Client: A tryptophan sits on a helix in the site my nanobody addresses on YoeB, a putative bacterial mRNA interferase.

The target is: MEIVFLPKANDDLDFWKKSGNSIVQKKIHSLLLAISDSPFEGIGKPEPLKYNLTGKWSRRINSEHRIIYAVSEIEQIIKIYSLRGHYN

The starting binder is: EVQLVESGGRLVRTGGSLRLSCAASGFTSSIKSMGWFRQAPGKEREVVAAIRVASGSTWHADFVKGRFTISRDNAKNTVYLQMNSLKPEDTAVYYCAAALISLRYLYPLLVAYWGQGTQVTVSS

The two are predicted to dock like this:
């Protein structure tokens, strides 16, 4: 599936690029590969979200940060909403 | 493993044209997107154009729109950058890039393989 980054996610990619944190950058790359192959299973503890985030999923980058995404199987795209922070 | 080899960079005059080529070899079935970046002296590397392997859909940066065209020959695993109406500000090292994720355009963080670069110099 094609991965598309929404505005917040673009900002988060820029943040991680500028941070120089190679561990997190490599983790993000491996998680996005896994999401594109199998959006609902694999590494990073894929989890469906609830309430105001219903229809979205998360993958764990580390204890502090998550990738938040949604899948459109009809359009064959995955929208990335965020790569920084933890949902409340 | 994938290897990317660029060719075609040279000195051209303002208003001239140039075609860059990037041949991919090795485990090329893993490549989902390809593109071109450029880096001028003292500047950050910036994305110029990208193409999705499966669909052939393309993206071009605004600063090259109408002047540069990315294309791909699937049979040869080769991408091209046709550069027209060249300006001195197009002077840079041009890098071929490949990603293992299907992306319309490329972020440097998501590039899996880089070429070694080919120099383009546009004289006034």
């Amino acid at each position: 599936m094609e991965i598309v980054f929404l505005p917040k996610a673009n900002d988060d990619l820029d943040f991680w690029k500028k941070s120089g944190n190679s561990i997190v950058q490599k983790k993000i790359h491996s998680l996005l590969l896994a999401i594109s192959d199998s959006p609902f299973e694999g590494i990073g503890k894929p989890e469906p979200l609830k309430y105001n985030l219903t229809g979205k999923w998360s993958r764990r980058i580390n204890s502090e940060h998550r990738i938040i995404y949604a899948v459109s199987e009809i359009e064959q795209i995955i929208k990335i909403y965020s790569l920084r922070g933890h949902y409340n | 493993e994938v290897q990317l080899v660029e060719s075609g960079g040279r000195l051209v005059r303002t208003g001239g044209s140039l075609r860059l080529s990037c041949a991919a070899s090795g485990f090329t079935s893993s490549i989902k997107s390809m593109g071109w970046f450029r880096q001028a002296p003292g500047k950050e590397r910036e994305v110029v154009a990208a193409i999705r392997v499966a669909s052939g859909s393309t993206w071009h940066a605004d600063f090259v729109k109408g002047r540069f065209t990315i294309s791909r020959d699937n049979a040869k695993n080769t991408v091209y950058l046709q550069m027209n109406s060249l300006k001195p500000e197009d002077t840079a090292v041009y890098y071929c890039a490949a990603a293992l994720i299907s992306l319309r355009y490329l972020y440097p963080l998501l590039v899996a393989y880089w070429g070694q670069g080919t120099q383009v110099t546009v004289s006034s």

Consultant: That is target Trp16, numbering each chain sequentially rather than by an antibody scheme. The site spans helices and a strand running through Glu2 to Phe5. Every structure and binding effect here is computed, not measured. Replacements are always in the binder, and the residues they touch are the target's.

Client: In CDR3, Leu103 touches target Ile3, and Leu110 touches Phe5, His29 and Leu32. Does Leu103Asn/Leu110Val leave binding unchanged?

Consultant: No, predicted binding goes down. Asn103 shifts to Phe5, and Val110 has only a backbone hydrogen bond to His29. Valine may be too short to bridge strand and helix.

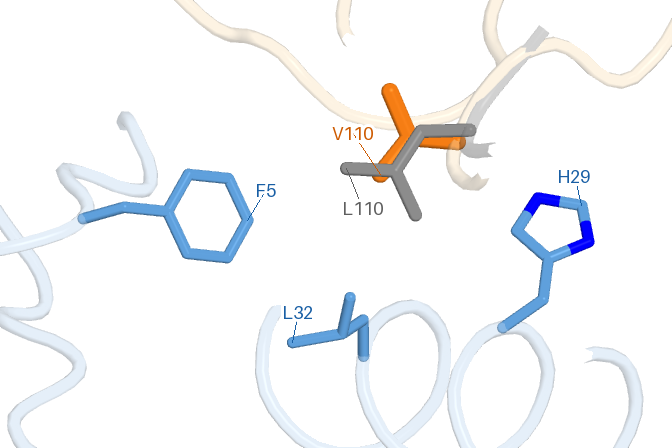
Leu110Val with target Phe5, His29 and Leu32; the old side chain is gray, the new one orange and the target's residues blue. In every panel, a dashed line is a polar contact in that particular model; the text counts only contacts that most of the models share.

Client: Binder Ile101 rests against Ile3, Leu32 and Leu33, sharing Leu32 with Leu110. Does Ile101Tyr/Leu110Gln make the association less stable?

Consultant: Yes, far less stable in the prediction. Neither new side chain can be placed reliably, so a poor match with this greasy patch is only a guess.

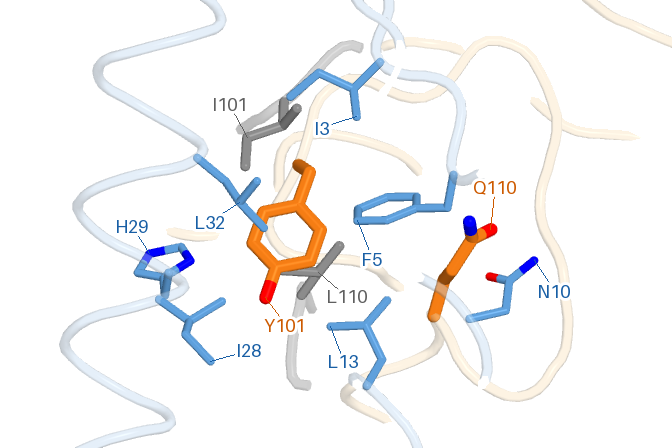
Ile101Tyr/Leu110Gln with target Ile3, Phe5, His29 and Leu32.

Client: Binder Arg104 grazes Glu2, while Tyr107 lies against Phe5, Asn10 and Leu13 and hydrogen-bonds to Asn10. Does Arg104Tyr/Tyr107Ile undermine the incumbent, our best design so far?

Consultant: Yes, it is predicted to, severely. Tyr104 gains strand contacts and binder Tyr105 bonds to Asn10, but Ile107 keeps only Phe5 and Leu13. The gains apparently cannot replace Tyr107.

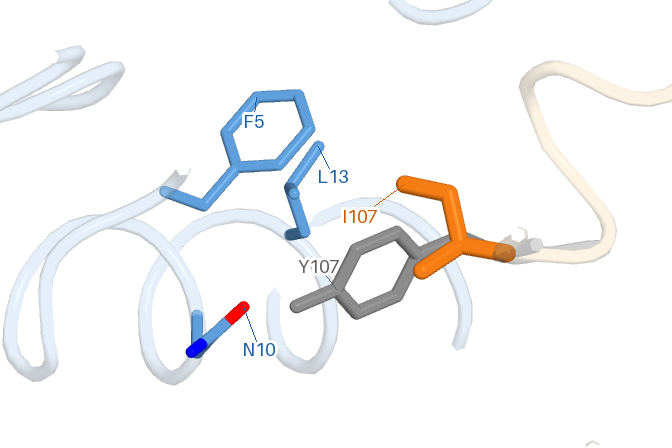
Tyr107Ile with target Phe5, Asn10 and Leu13.

Client: Which direction does binding move with Ile101Val/Leu103Val, shortening two residues that touch target Ile3?

Consultant: Predicted binding stays about flat, so the start remains the incumbent. Both valines still reach Ile3, which may explain why losing contact with Leu32 is tolerated.

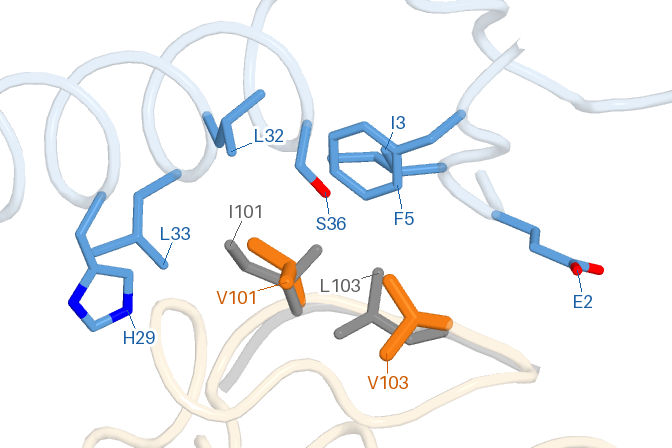
Ile101Val/Leu103Val with target Ile3, Leu32 and Leu33.

Client: Arg52 in CDR2 forms a salt bridge with target Glu2, and Leu109 in CDR3 leans on Trp16 and Gln25. What does Arg52Gly/Leu109Val do to affinity?

Consultant: It lowers predicted affinity. Neither smaller residue holds a steady contact, and either loss could be responsible.

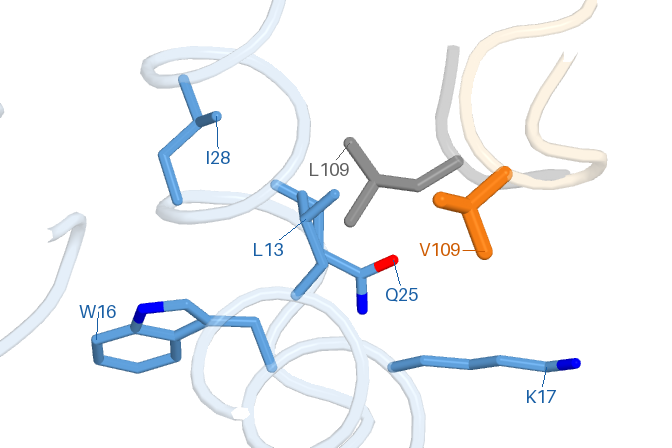
Leu109Val with target Trp16 and Gln25.

Client: Binder Ser102 touches Glu2 and pairs backbones with Ile3; Leu110 sits against Phe5, His29 and Leu32. What happens to affinity with Ser102Asp/Leu110Trp?

Consultant: Modelled affinity falls sharply. Asp102 keeps the backbone bond but puts negative charge beside Glu2, while Trp110 trades Phe5 for Leu13 and Ile28. Repulsion, bulk or both may hurt.

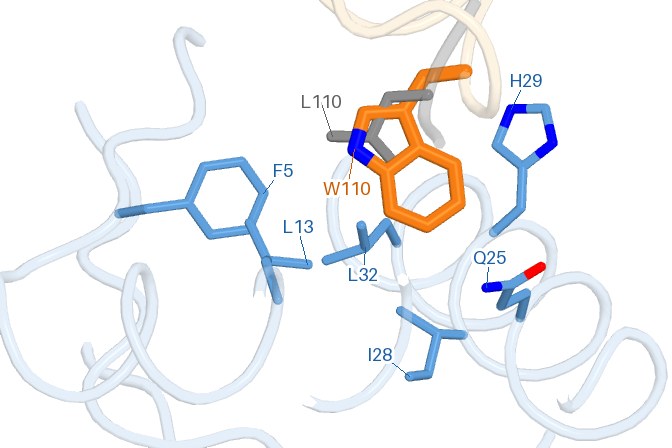
Leu110Trp with target Phe5, Leu13, Ile28, His29 and Leu32.

Client: Does Ile101Phe/Ser102His leave binding unchanged? The old residues cover target Ile3, Leu32, Leu33 and Glu2.

Consultant: Yes, essentially unchanged in the prediction. Phe101 adds His29 and His102 adds Met1, but binder Leu110 loses His29 and Leu32, so gains and losses may cancel.

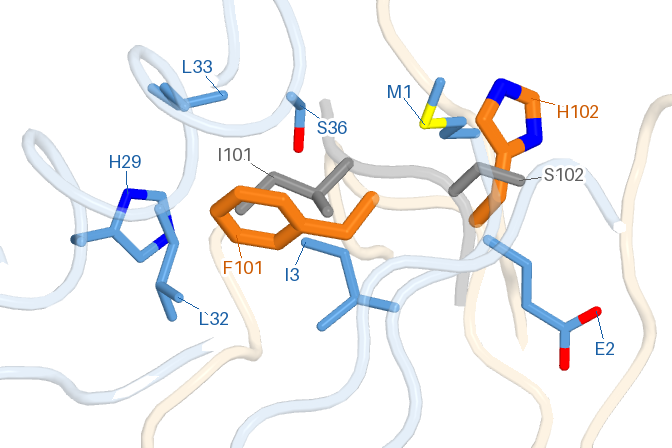
Ile101Phe/Ser102His with target Met1, Glu2, His29 and Leu32.

Client: Binder Arg52 and Ser102 both touch Glu2. Does Arg52Lys/Ser102Ile make the association less stable?

Consultant: No, the modelled association becomes more stable, and this variant becomes the incumbent. Lys52 keeps the salt bridge, Ile102 keeps the backbone bond, and framework Glu44 now pairs with target Lys17. Isoleucine's preference for strand geometry may help, though neither replacement is tested alone.

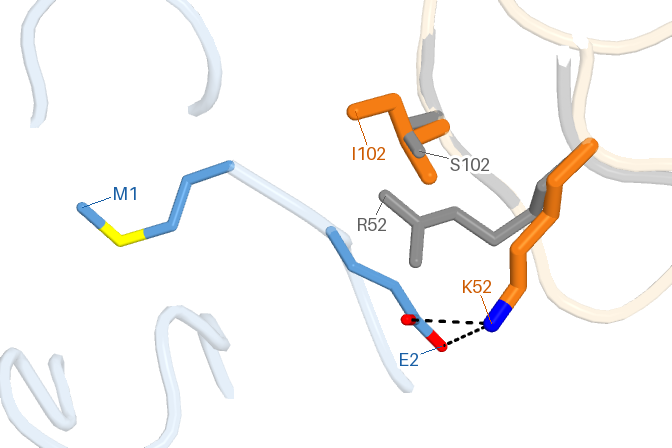
Arg52Lys/Ser102Ile with target Met1 and Glu2.

Client: Binder Tyr107 engages Phe5, Leu13 and Asn10, while Val111 only brushes His29. Does Tyr107Asn/Val111His undermine the new incumbent?

Consultant: Yes, predicted binding suffers badly. Asn107 hardly reaches Leu13, and His111 finds no lasting partner. Losing the ring probably leaves the hydrophobic surface around Phe5 poorly covered.

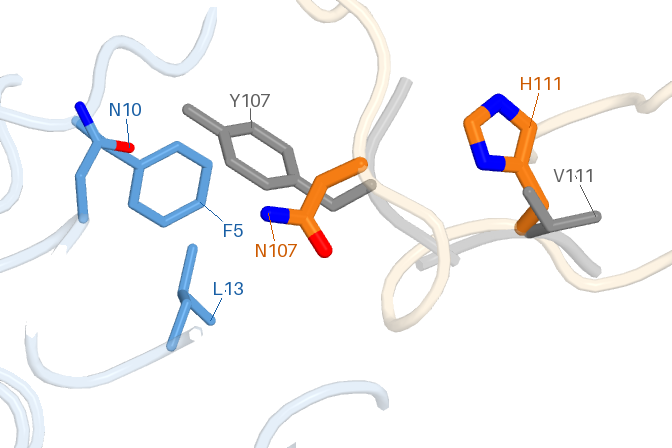
Tyr107Asn/Val111His with target Phe5, Asn10 and Leu13.

Client: Binder Lys52 pairs with Glu2, and Tyr105 skims Asn10. Which way does binding move with Lys52Asp/Tyr105Leu?

Consultant: Steeply downward, by prediction. Neither new residue stays in contact. The likely cost is turning a salt bridge into a meeting of two negative charges.

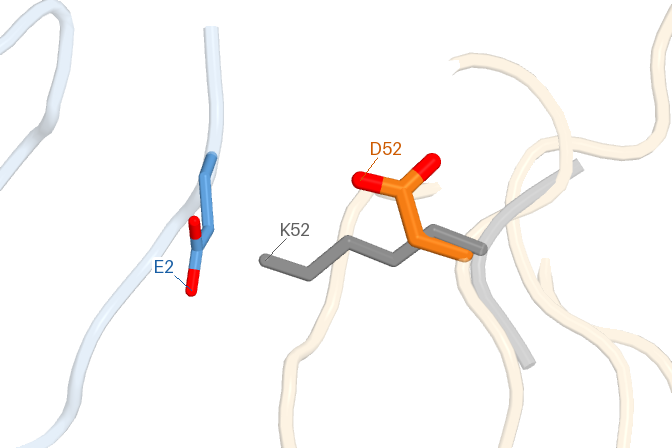
Lys52Asp with target Glu2.

Client: What does Ile101Asn/Tyr105Asn do to affinity, given the isoleucine's contacts with Ile3, Leu32 and Leu33 and the tyrosine's light touch on Asn10?

Consultant: Nothing meaningful; predicted affinity holds steady and the incumbent stays. Asn105 makes no steady contact. Asn101 hydrogen-bonds to Ser36 and the Leu32 backbone, perhaps repaying the lost hydrophobic contact.

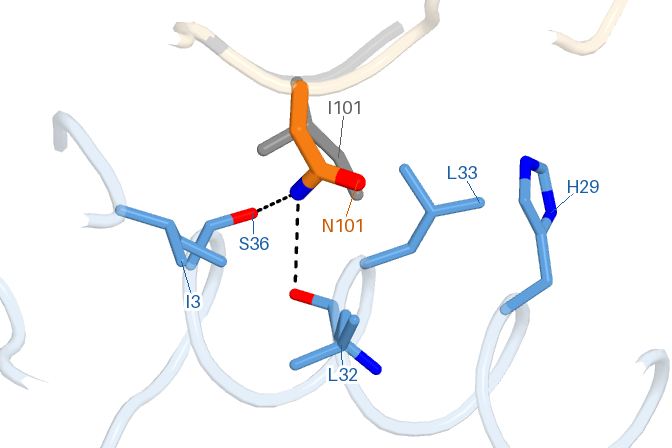
Ile101Asn with target Leu32, Leu33 and Ser36.

Client: What happens when Lys52Gln/Ile101Leu replaces the Glu2 salt bridge partner and that same isoleucine?

Consultant: Computed affinity rises, and both replacements carry forward. Gln52 hydrogen-bonds to Glu2, Leu101 keeps Leu32 and Leu33, and binder Ile102 gains Met1. A charge at 52 seems unnecessary, though the contacts don't clearly explain the gain.

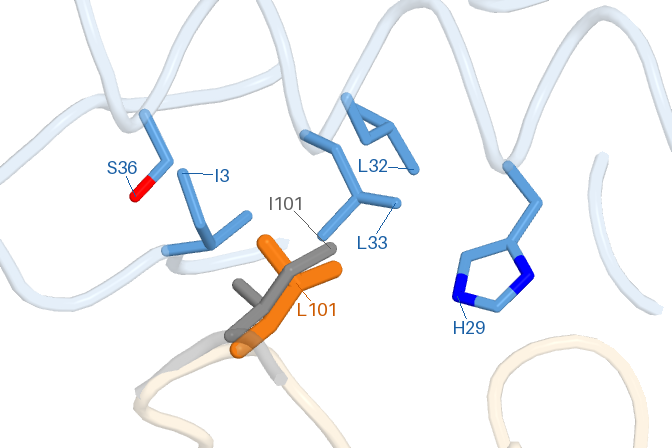
Ile101Leu with target Ile3, Leu32 and Leu33.

Client: Binder Leu103 now only grazes Ile3 and Phe5, and Arg104 forms a salt bridge with Glu2. Does Leu103Phe/Arg104Tyr leave binding unchanged?

Consultant: No, predicted binding goes far down. Phe103 settles against Ile3 and Phe5, but Tyr104 scarcely meets the strand, and binder Tyr107 loses its bond to Asn10. The two polar losses probably outweigh the added packing.

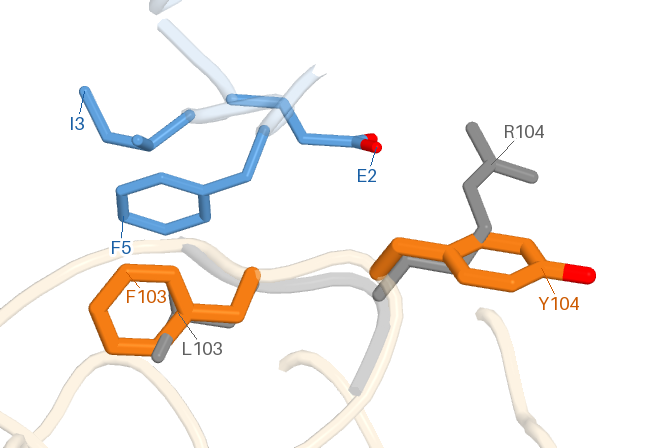
Leu103Phe/Arg104Tyr with target Glu2, Ile3 and Phe5.

Client: Binder Tyr105 has no steady partner, and Pro108 touches Lys17. Does Tyr105Lys/Pro108Ile destabilize the association?

Consultant: No, it is predicted to become more stable, making this variant the incumbent. Lys105 brushes Asn10, Ile108 keeps Lys17, and binder Leu109 now reaches Lys17 too. Removing proline may let the loop settle against the helix, but either replacement could contribute.

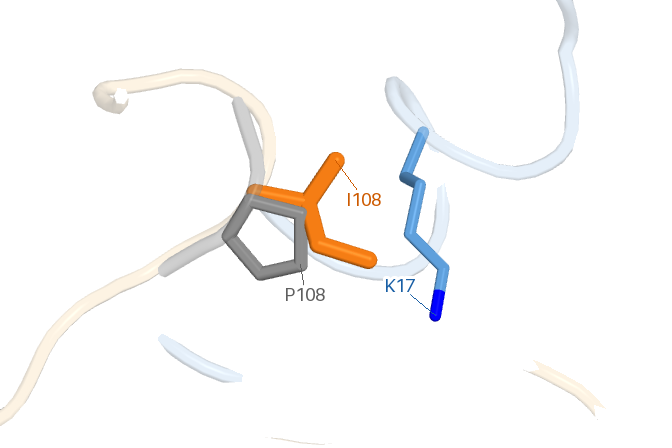
Pro108Ile with target Lys17.

Client: Binder Ile102 contacts Met1, Glu2 and the Ile3 backbone; Tyr107 still holds Phe5, Leu13 and Asn10. Does Ile102Tyr/Tyr107Leu undermine that arrangement?

Consultant: Yes, heavily, in the prediction. Tyr102 preserves its position's contacts, but Leu107 retains only Phe5, and binder Gln52 loses its bond to Glu2. Leucine probably cannot span strand and helix here, and Tyr102 may disturb its neighbors.

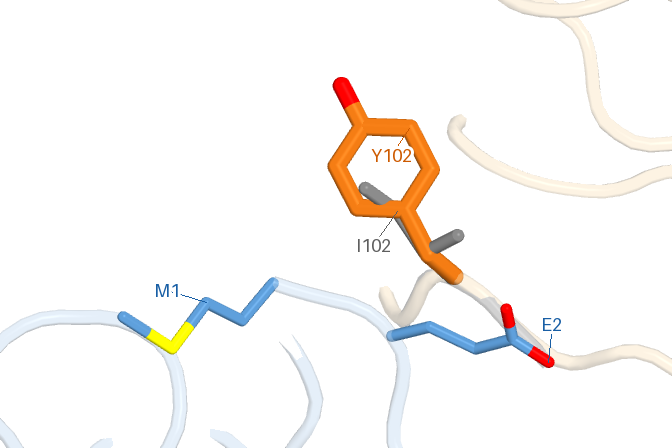
Ile102Tyr with target Met1 and Glu2.

Client: Binder Leu100 skims Leu33, while Arg104 lies on Val4 and pairs with Glu2. Which direction does binding move with Leu100Lys/Arg104Lys?

Consultant: Nowhere much, as modelled, so the incumbent stays. Lys100 skims Leu33 and Lys104 hardly reaches Glu2. That salt bridge seems dispensable, at least when positive charge remains nearby.

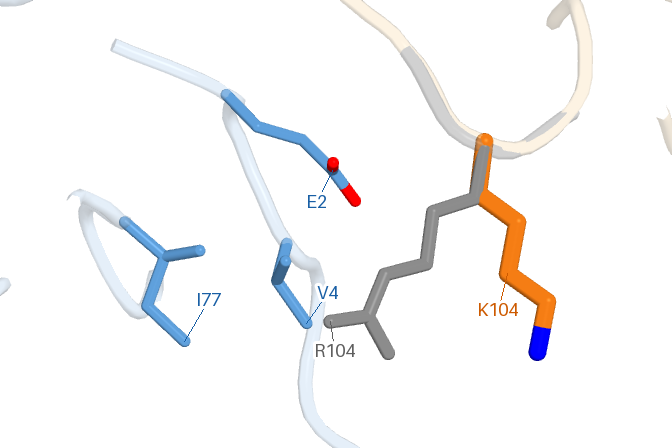
Arg104Lys with target Glu2, Val4 and Ile77.

Client: Binder Tyr107 bonds to Asn10, and Leu109 nestles among Trp16, Lys17 and Gln25. What does Tyr107Phe/Leu109Arg do to affinity?

Consultant: It greatly lowers predicted affinity. Phe107 keeps Phe5 and Leu13 but lacks the hydroxyl for Asn10. Arg109 bonds to Gln25 while leaving Trp16 and Lys17, and binder Gln52 loses its Glu2 bond. Any of these losses could matter.

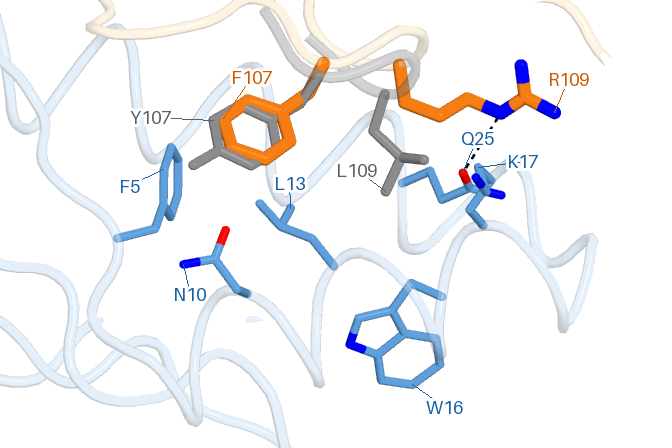
Tyr107Phe/Leu109Arg with target Phe5, Asn10, Trp16 and Gln25.

Client: With binder Leu101 on Leu32 and Leu33, and Leu109 in that same niche, what happens to affinity with Leu101Val/Leu109Glu?

Consultant: Expected affinity falls steeply. Val101 touches Ile3 and Leu33, Glu109 keeps only Lys17, and binder Glu44 loses its salt bridge. Valine at 101 is tolerated in an earlier variant, so suspicion falls on putting a charge where leucine covers Trp16.

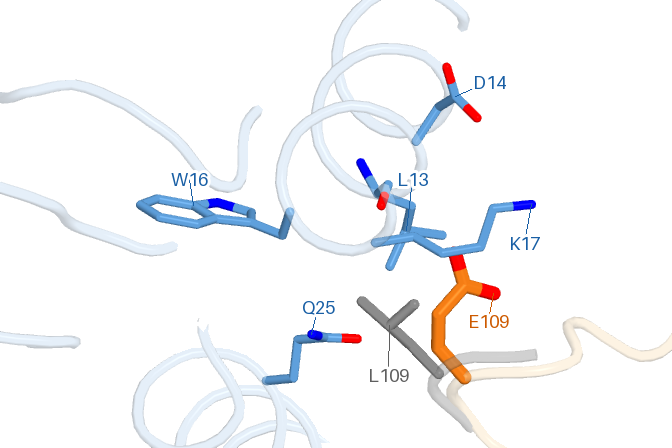
Leu109Glu with target Trp16, Lys17 and Gln25.

Client: Which design is best overall?

Consultant: The one carrying Arg52Gln/Ile101Leu/Ser102Ile/Tyr105Lys/Pro108Ile, which is predicted to bind far better than the start and has a confidently modelled interface.

Its sequence is: EVQLVESGGRLVRTGGSLRLSCAASGFTSSIKSMGWFRQAPGKEREVVAAIQVASGSTWHADFVKGRFTISRDNAKNTVYLQMNSLKPEDTAVYYCAAALLILRKLYILLVAYWGQGTQVTVSS

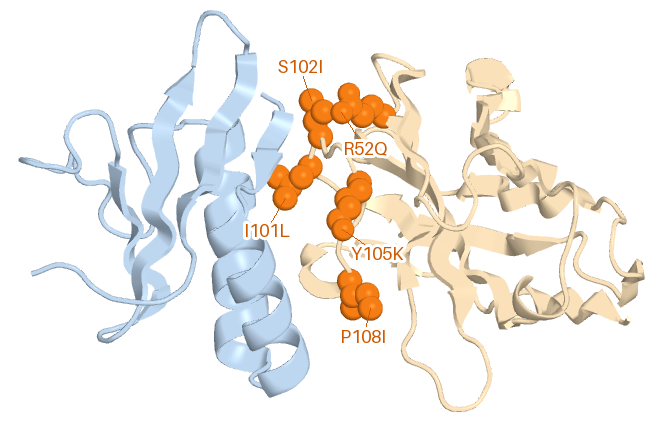
The whole final complex, with the target pale blue, the binder pale orange and side chains that differ from the start as orange spheres.

Client: What does this target want from a binder?

Consultant: The predictions favor a CDR3 anchored by Tyr107, with its ring on target Phe5 and Leu13 and its hydroxyl at Asn10. They also favor leucines at 109, against Trp16, and at 110, against Phe5, His29 and Leu32. Every variant altering one of these three fares worse, though replacements come in pairs, so individual blame is inferred.

Along the target strand, they favor isoleucine at 102, pairing backbones with Ile3, and hydrogen-bond donors or positive residues at 52 and 104 around Glu2. Position 101 is more forgiving, with leucine in the best design, and Lys105 with Ile108 is favored as a pair. They argue against acidic residues near target Glu2, tyrosine at 104, and shrinking, enlarging or adding polarity to the two anchoring leucines.